# Design review of a nanobody against an aromatic-ring-hydroxylating dioxygenase beta subunit

The target, the beta subunit of this dioxygenase from Immundisolibacter: MSPEQALTTGSALLYRQGRLLDERRWQEWLDLFTEDCEYWVPAWLSEQRQTEDPDTQVSLIYYDLRSRLADRVWRVQSGTSVASDPMPRTCHAITNIQVDEAGDDAIRLFAAFRVDYHWRAQSQAYFGHYQHTLRRDGADWRITRQKISVLNDYIPTLLDFYLV

The starting binder, a nanobody of 120 residues: QVKLQQSGGGLVQPGGSLRLSCAASESISDDDDMGWYRQAPGNQRELVATIFGGDGTYYADSVKGRFTISRDNAKNTVYLQMNNLEPGDTAVYYCNLFYYLSSGAQRKYWGQGTQVTVSS

Structure prediction before any mutation:
């Protein structure tokens, strides 16, 4: 697959991901992932260094299975989370999409993101970078790894999948 | 900070059964996930089963129908019932906890490992 084809495929998927989250289309969002996916928001261990090993160091979010994401979605839908009651209104802006690697069965992407959200009469944002690994699944491409570096990580108790 | 203490395991013939246990040193909430991974010599560690705080479960395809995960939150303990064991199930089994810290962040904890050997 050419870098140009990889960029087209990757951009479409990332933009769809952002839209699905903003529209609260949770099942369609989950369907973007492989079953064995890794979804990771590392913590900042210092001003310059993030979590390097999610097995031994703290993460803001870490899931190594799509079913863990699905369990989190179920909890949000059930209304048992204070941060999702009411649900924030969100706007995912995804930009600066670049192909780091393009192969026949895998694509690696970099992107910048900013999620503005409005919750309980206040507006705030999270911003940072994505690193995606996409894996071919027949005619489709699915997310097998998403690493999300949140550059303004000051409120981890409000952070959840729909704000990044 | 959280310690996971594993028990069970050992040597068993094909078709046999074993039950693994893993107790956590701290209280486990409904938000925490507990599970089992395994690693055979020369292979990467693989997820075997996990039980979510929301009462859902996951099983690897290789163990579906033979293994059952359960937990007792009052005892802070997860169990893996392994039935109809095969030589391919031979591995070191590691208990795992995805634990929510008071800050809302996550940390993973690992048990010491328990050898399971299935041989004729």
């Amino acid at each position: 697959m050419s870098p140009e084809q990889a960029l087209t495929t990757g951009s479409a998927l990332l933009y769809r991901q952002g839209r699905l989250l903003d529209e609260r289309r949770w099942q369609e969002w989950l369907d973007l992932f492989t079953e064995d996916c890794e979804y990771w928001v590392p913590a900042w261990l210092s001003e310059q260094r993030q979590t390097e090993d999610p097995d031994t160091q703290v993460s803001l979010i870490y899931y190594d299975l799509r079913s863990r994401l699905a369990d989190r979605v179920w909890r949000v839908q059930s209304g048992t989370s204070v941060a999702s009651d009411p649900m924030p209104r969100t706007c995912h802006a995804i930009t600066n999409i670049q192909v780091d690697e393009a192969g026949d069965d895998a694509i690696r992407l970099f992107a910048a993101f900013r999620v503005d959200y409005h919750w309980r009469a206040q507006s705030q944002a999270y911003f940072g970078h994505y690193q995606h690994t996409l894996r071919r699944d027949g005619a489709d491409w699915r997310i097998t790894r998403q690493k999300i570096s949140v550059l303004n990580d000051y409120i981890p108790t409000l952070l959840d999948f729909y704000l990044v | 900070q959280v310690k996971l203490q594993q028990s069970g395991g050992g040597l068993v013939q094909p078709g046999g059964s074993l039950r693994l246990s893993c107790a956590a040193s701290e209280s486990i909430s409904d938000d925490d996930d507990m599970g089992w991974y395994r690693q055979a010599p020369g292979n990467q560690r693989e997820l075997v089963a996990t039980i979510f705080g929301g009462d859902g479960t996951y099983y690897a395809d290789s163990v579906k129908g033979r293994f059952t995960i359960s937990r007792d939150n009052a005892k802070n303990t997860v169990y893996l019932q392994m039935n109809n064991l095969e030589p391919g199930d031979t591995a070191v089994y590691y208990c795992n906890l995805f634990y929510y810290l008071s800050s809302g962040a996550q940390r993973k904890y690992w048990g010491q490992g328990t050898q399971v050997t299935v041989s004729s």

The site on the target ran from a loop carrying Asp55 and Val58, through a strand from Ser59 to Tyr63, past Asp64 and Leu65, and into a helix presenting Ser67, Arg68, Asp71, Arg72, Trp74 and Arg75. Target Glu35, Pro156 and Thr157 lay nearby. Residues are numbered sequentially along each chain, without an antibody numbering scheme.

All structures and binding changes described here were computational predictions, not experimental observations. Each mutant was made from the best design so far, and every replacement was in the binder.

Mutant 1. Asp30 went to Asn, Asp31 to Tyr and Lys108 to Leu. The two CDR1 aspartates had held target Arg75, by a backbone hydrogen bond and a salt bridge respectively. Lys108 in CDR3 had lain against target Tyr62 and formed a salt bridge with target Asp55. What this mutant did to predicted binding, relative to the starting design, was reduce it sharply. No reliable pose emerged. Removing two salt bridges at once was a plausible cause.

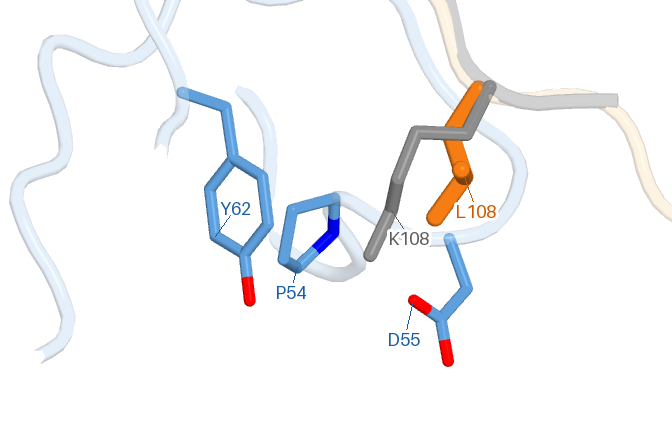
Lys108 to Leu, overlaid on the earlier pose near target Pro54, Asp55 and Tyr62, with the old side chain gray, the new one orange and target residues blue. These views use one predicted model apiece and draw its polar contacts as dashes; the discussion ignores those that don't recur across predictions.

Mutant 2. Gly54 in CDR2, which had only grazed target Asp71, Trp74 and Arg75, went to Leu. With Leu54 in place, predicted binding was weaker than for the starting design. The leucine found no lasting contact, suggesting that a bulky nonpolar group was poorly suited to this charged stretch of helix.

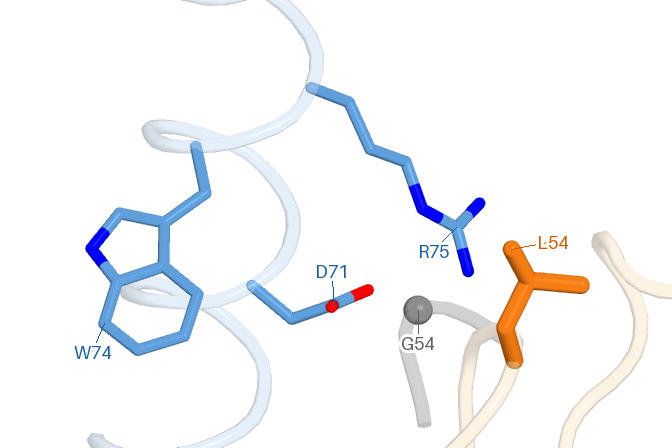
Gly54 to Leu, beside target Asp71, Trp74 and Arg75.

Mutant 3. Gly53 went to Glu, Tyr58 to Leu and Leu101 to Ile. In CDR2, Gly53 had brushed target Asp71 and Arg75, and Tyr58 had rested on target Leu65. In CDR3, Leu101 had met target Val58. Note on these replacements: predicted binding fell steeply. The complex could not be modelled with confidence. A new acid near target Asp71 or the loss of the aromatic ring may have contributed, but neither was tested alone.

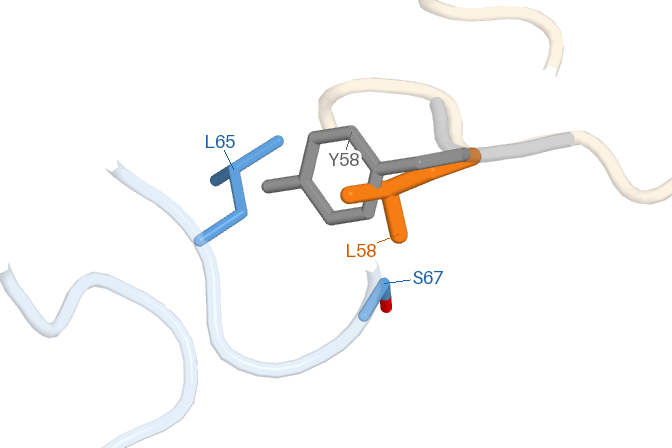
Tyr58 to Leu, beside target Leu65 and Ser67.

Mutant 4. Phe98 in CDR3, whose ring had lain against target Tyr62 and Arg68, went to Asn. It seemed from the prediction that this mutant bound far less strongly than the starting design. It had no dependable pose, perhaps because a small amide could not replace the ring's packing while the rest of the binder stayed unchanged.

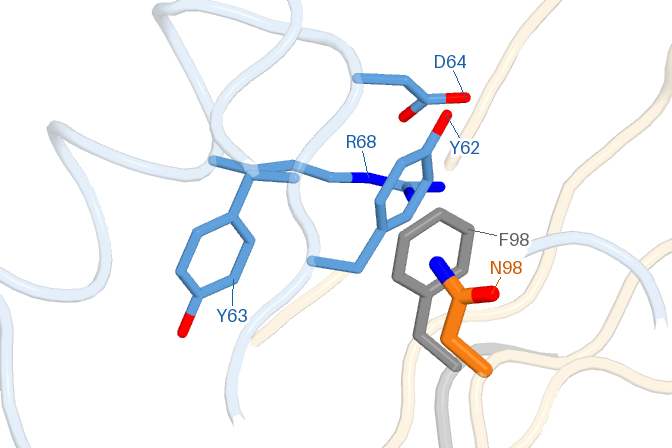
Phe98 to Asn, with target Tyr62, Tyr63, Asp64 and Arg68.

Mutant 5. Phe52 went to Leu, Ala105 to Pro and Arg107 to Met. Phe52 in CDR2 had covered target Ser67, Arg68 and Asp71. In CDR3, Ala105 had touched target Leu60, while Arg107 had met target Val58 and hydrogen-bonded to the backbone of target Thr56. The mutant showed much poorer predicted binding. Its placement was uncertain. Proline might have distorted the backbone pairing between neighbouring binder Gln106 and target Ser59, and methionine could not have kept the arginine side chain's hydrogen bond.

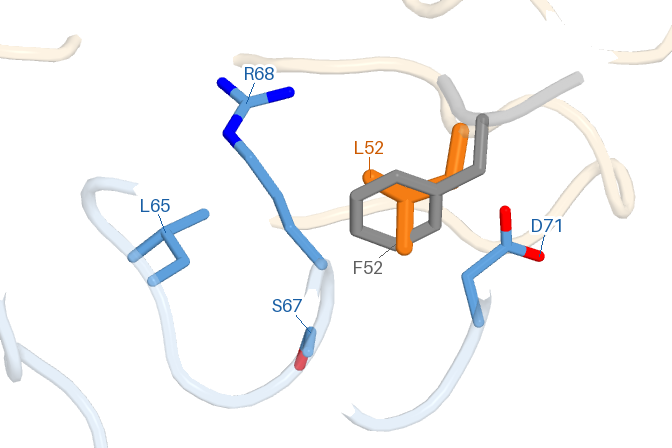
Phe52 to Leu, with target Leu65, Ser67, Arg68 and Asp71.

Mutant 6. Thr50 went to Ala, Tyr58 to Asp and Lys108 to Gly. Thr50 in CDR2 had hydrogen-bonded to target Arg68, Tyr58 had covered target Leu65, and Lys108 had engaged target Asp55 and Tyr62. What the three did to computed binding was lower it greatly. No trustworthy pose was found, possibly because shortening these side chains removed support from three parts of the site together.

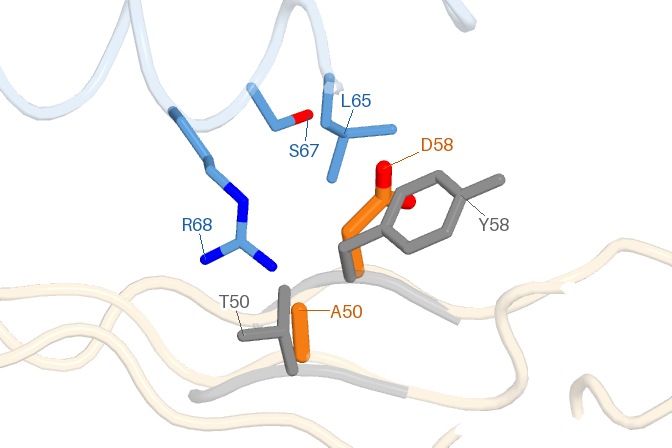
Tyr58 to Asp and Thr50 to Ala, overlaid on the earlier pose near target Leu65, Ser67 and Arg68.

Mutant 7. Gly54, Phe98 and Ser103 each went to Tyr. Gly54 had skimmed target Asp71, Trp74 and Arg75, Phe98 had pressed against target Tyr62 and Arg68, and Ser103 in CDR3 had just reached target Pro156 and Thr157. With three tyrosines in place, modelled binding was far weaker than for the starting design. Crowding was one possible reason, but there was no reliable structure in which to check it.

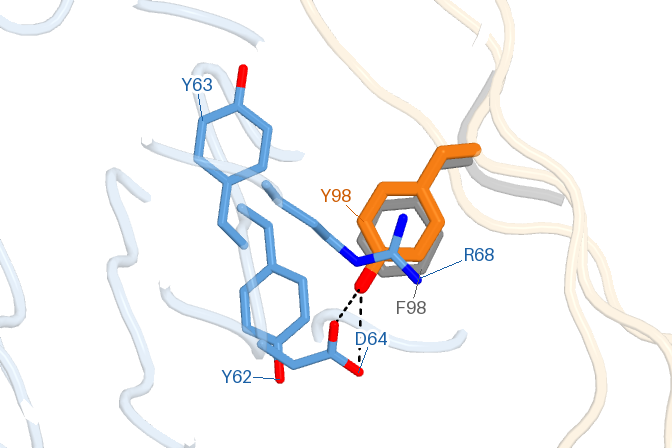
Phe98 to Tyr, with target Tyr62, Tyr63, Asp64 and Arg68.

Mutant 8. Lys108 went to Arg. The lysine had lain along target Asp55 and Tyr62, pairing its charge with the aspartate. Note on this replacement: predicted binding went up, and the mutant became the best design so far. Arg108 kept those contacts and added a salt bridge to target Asp64. Its longer reach and broad guanidinium group probably let it serve both acids.

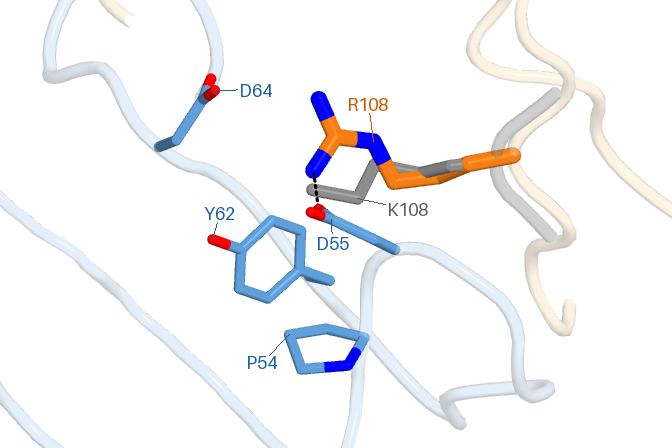
Lys108 to Arg, with target Pro54, Asp55, Tyr62 and Asp64.

Mutant 9. Phe52 went to Met, Gly56 to Ser and Phe98 to Asn. Phe52 had covered target Ser67, Arg68 and Asp71, Gly56 in CDR2 had lacked a stable partner, and Phe98 had met target Tyr62 and Arg68. It seemed from the prediction that this mutant bound more strongly than mutant 8, and all three replacements were carried forward. Met52 lay on target Ser67 and Arg68, Ser56 made no lasting contact, and Asn98 only grazed target Arg68, which now also had the like charge of binder Arg108 nearby. These contacts did not explain the gain. Since Asn98 alone had fared so badly in mutant 4, its effect apparently depended on, or was offset by, the other replacements present.

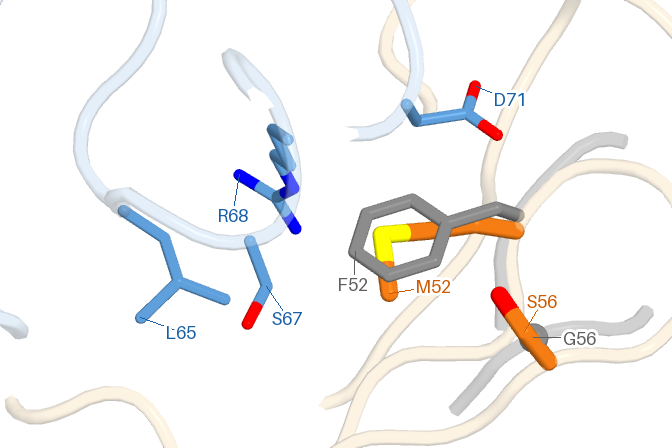
Phe52 to Met and Gly56 to Ser, with target Leu65, Ser67, Arg68 and Asp71.

Mutant 10. Gly54 went to Ser, Tyr58 to Trp and Ser102 to Glu. In the best design so far, Tyr58 had rested on target Glu35 and Leu65, while Gly54 and the CDR3 residue Ser102 had no persistent contacts. The mutant showed better predicted binding than mutant 9, and all three replacements were kept. Ser54 hydrogen-bonded to target Asp71 and touched target Trp74. Trp58 spread over target Glu35, Leu65 and Ser67 and hydrogen-bonded to the glutamate, whereas Glu102 scarcely reached target Thr157. Elsewhere, binder Met52 reached target Asp71 and binder Asn96 gained a hydrogen bond to target Arg68, though binder Gln106 lost its packing against target Tyr62. The new donors at 54 and 58, each facing an acid, were the likeliest contributors, but neither was isolated.

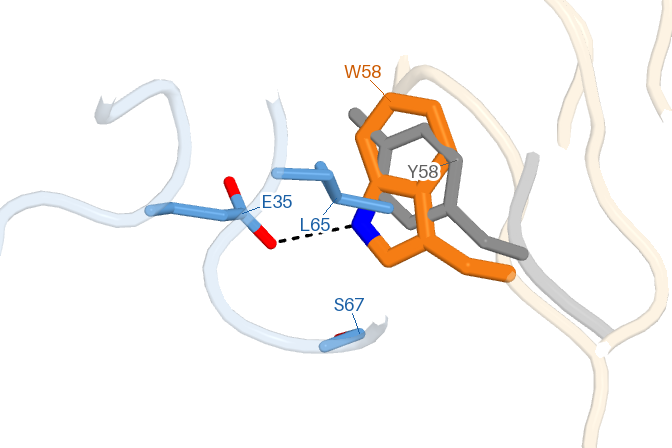
Tyr58 to Trp, with target Glu35, Leu65 and Ser67.

Mutant 11. Asp31, which had lain against target Arg75 and formed a salt bridge with it, went to Ile. What this did to predicted binding, relative to mutant 10, was essentially nothing, and it was not kept. Ile31 still touched the arginine, suggesting that nonpolar contact could stand in for the charge pair in this design.

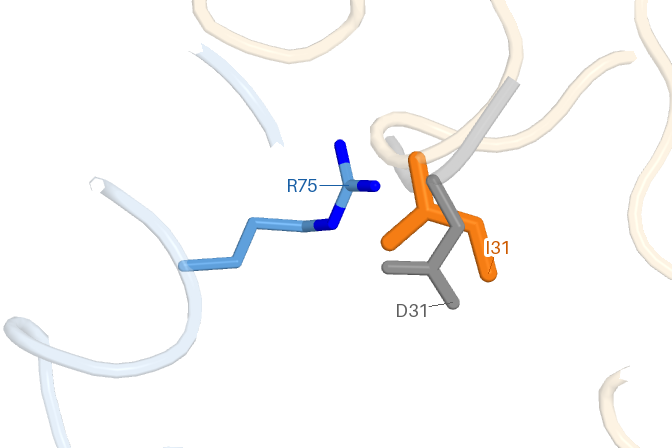
Asp31 to Ile, beside target Arg75.

Mutant 12. Ser103, which had made only glancing contact with target Pro156 and Thr157, went to Met. With Met103 in place, computed binding was about the same as for the best design so far, so serine stayed. The methionine settled against target Ile155 and Pro156. That extra contact may have been too peripheral to outweigh the cost of ordering a flexible side chain.

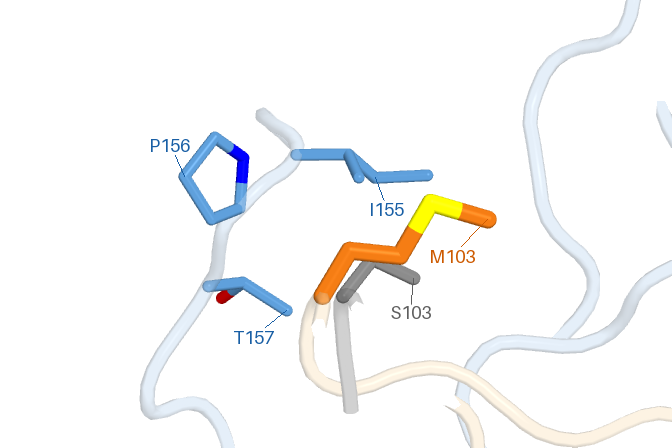
Ser103 to Met, with target Ile155, Pro156 and Thr157.

Mutant 13. Ser54 went to Thr, Trp58 to Phe and Gly104 to Ala. Ser54 had engaged target Asp71 and Trp74, Trp58 had held target Glu35, Leu65 and Ser67, and Gly104 in CDR3 had brushed target Leu60 and Thr157. Note on this set: predicted binding went down from that of mutant 10. Thr54 made no stable contact, Phe58 lost the bond to target Glu35 and the contact with target Ser67, and Ala104 merely grazed target Leu60. Binder Asp33 and Asn96 also lost contacts with target Arg68. Though conservative, the replacements probably cost useful hydrogen bonds: phenylalanine has no side-chain donor, and threonine's methyl may have misdirected its hydroxyl.

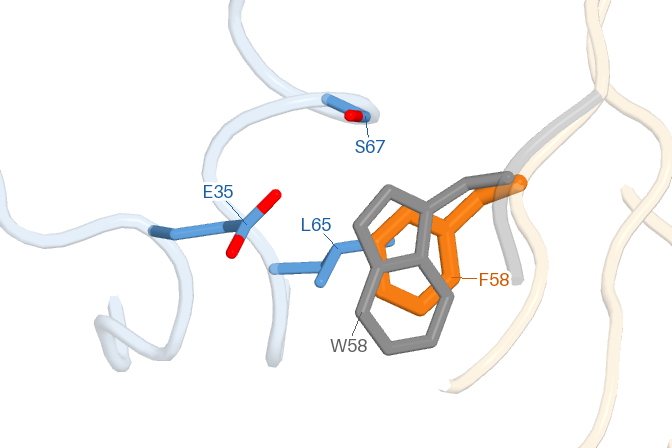
Trp58 to Phe, with target Glu35, Leu65 and Ser67.

Mutant 14. Asp30 went to Tyr, Asp33 to Asn and Ser54 to Pro. In CDR1, Asp30 had lightly touched target Arg75, and Asp33 had lain on target Arg68 near the like charge of target Asp71. Ser54 had bonded to that same aspartate. It seemed from the model that this mutant bound much less strongly than the best design so far. Asn33 still met target Arg68, but Tyr30 and Pro54 found no steady partners. Binder Tyr37 lost its bond to target Arg68, and binder Met52 and Trp58 left target Ser67. These losses and the missing serine hydroxyl apparently outweighed new contacts from binder Gln106 and Arg108 to target Tyr62.

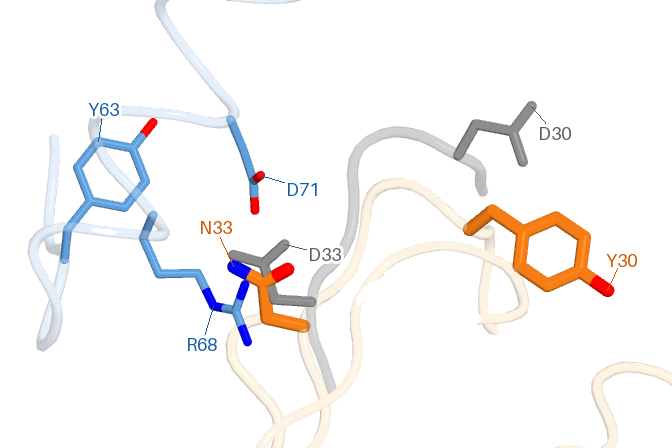
Asp33 to Asn and Asp30 to Tyr, with target Tyr63, Arg68 and Asp71.

Mutant 15. Asp33 went to Thr, Ser56 to Val and Trp58 to His. Asp33 had rested on target Arg68, Ser56 had skimmed target Asp71, and Trp58 had spanned target Glu35, Leu65 and Ser67. The mutant showed far poorer predicted binding than mutant 10. Thr33 and His58 kept only faint contacts, and Val56 had no steady one. Binder Tyr37 and Thr50 lost their hydrogen bonds to target Arg68, while packing against target Arg75 passed from binder Asp31 to Met52. The smaller ring and the loosened network around target Arg68 were both plausible causes.

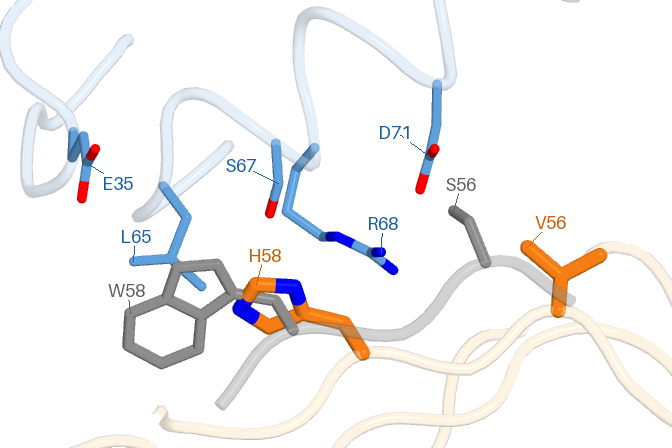
Trp58 to His and Ser56 to Val, with target Glu35, Leu65, Ser67, Arg68 and Asp71.

The best design overall was mutant 10, which carried Phe52 to Met, Gly54 to Ser, Gly56 to Ser, Tyr58 to Trp, Phe98 to Asn, Ser102 to Glu and Lys108 to Arg. Its interface was modelled with confidence, and its predicted binding was far better than that of the starting design.

Its sequence: QVKLQQSGGGLVQPGGSLRLSCAASESISDDDDMGWYRQAPGNQRELVATIMGSDSTWYADSVKGRFTISRDNAKNTVYLQMNNLEPGDTAVYYCNLNYYLESGAQRRYWGQGTQVTVSS

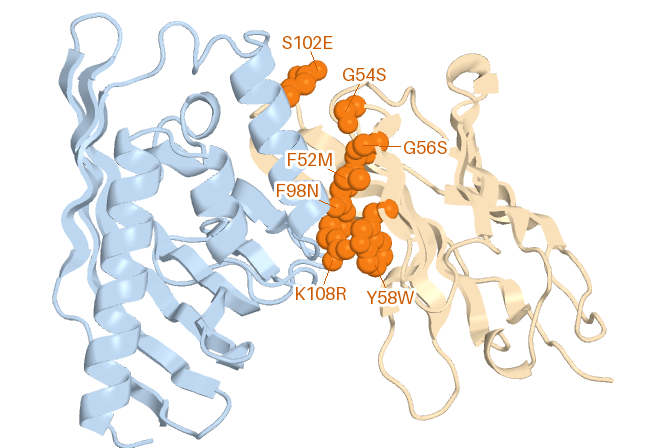
The whole final complex, with the target pale blue, the binder pale orange and the side chains that differ from the start as orange spheres.

Along the target's loop and strand, the predictions favored Arg at binder position 108, bridging target Asp55 and Asp64. This was the only gain traced to a single replacement. It sat beside CDR3 contacts retained from the start: binder Gln106 and Arg107 bonded to the target backbone, binder Tyr100 bonded to target Tyr63, and nonpolar binder Leu101 and Ala105 met target Val58 and Leu60.

Around the helix, the predictions favored surrounding target Arg68 with binder Asp33 and the hydrogen-bonding Tyr37, Thr50 and Asn96, with Met52 alongside. They also favored a small donor, Ser, at binder 54 facing target Asp71, and a large aromatic donor, Trp, at binder 58 over target Glu35 and Leu65. The evidence for these preferences came mostly from combined replacements.

The predictions disfavored mutants with side chains larger than serine at binder 54, smaller than tyrosine at 58 or uncharged at 108, and those that replaced binder Asp33, despite its closeness to a target acid. Binder position 98 called for caution, since Asn was tolerated only alongside other changes. Hydrophobic replacements at binder 31 and 103 brought no predicted benefit.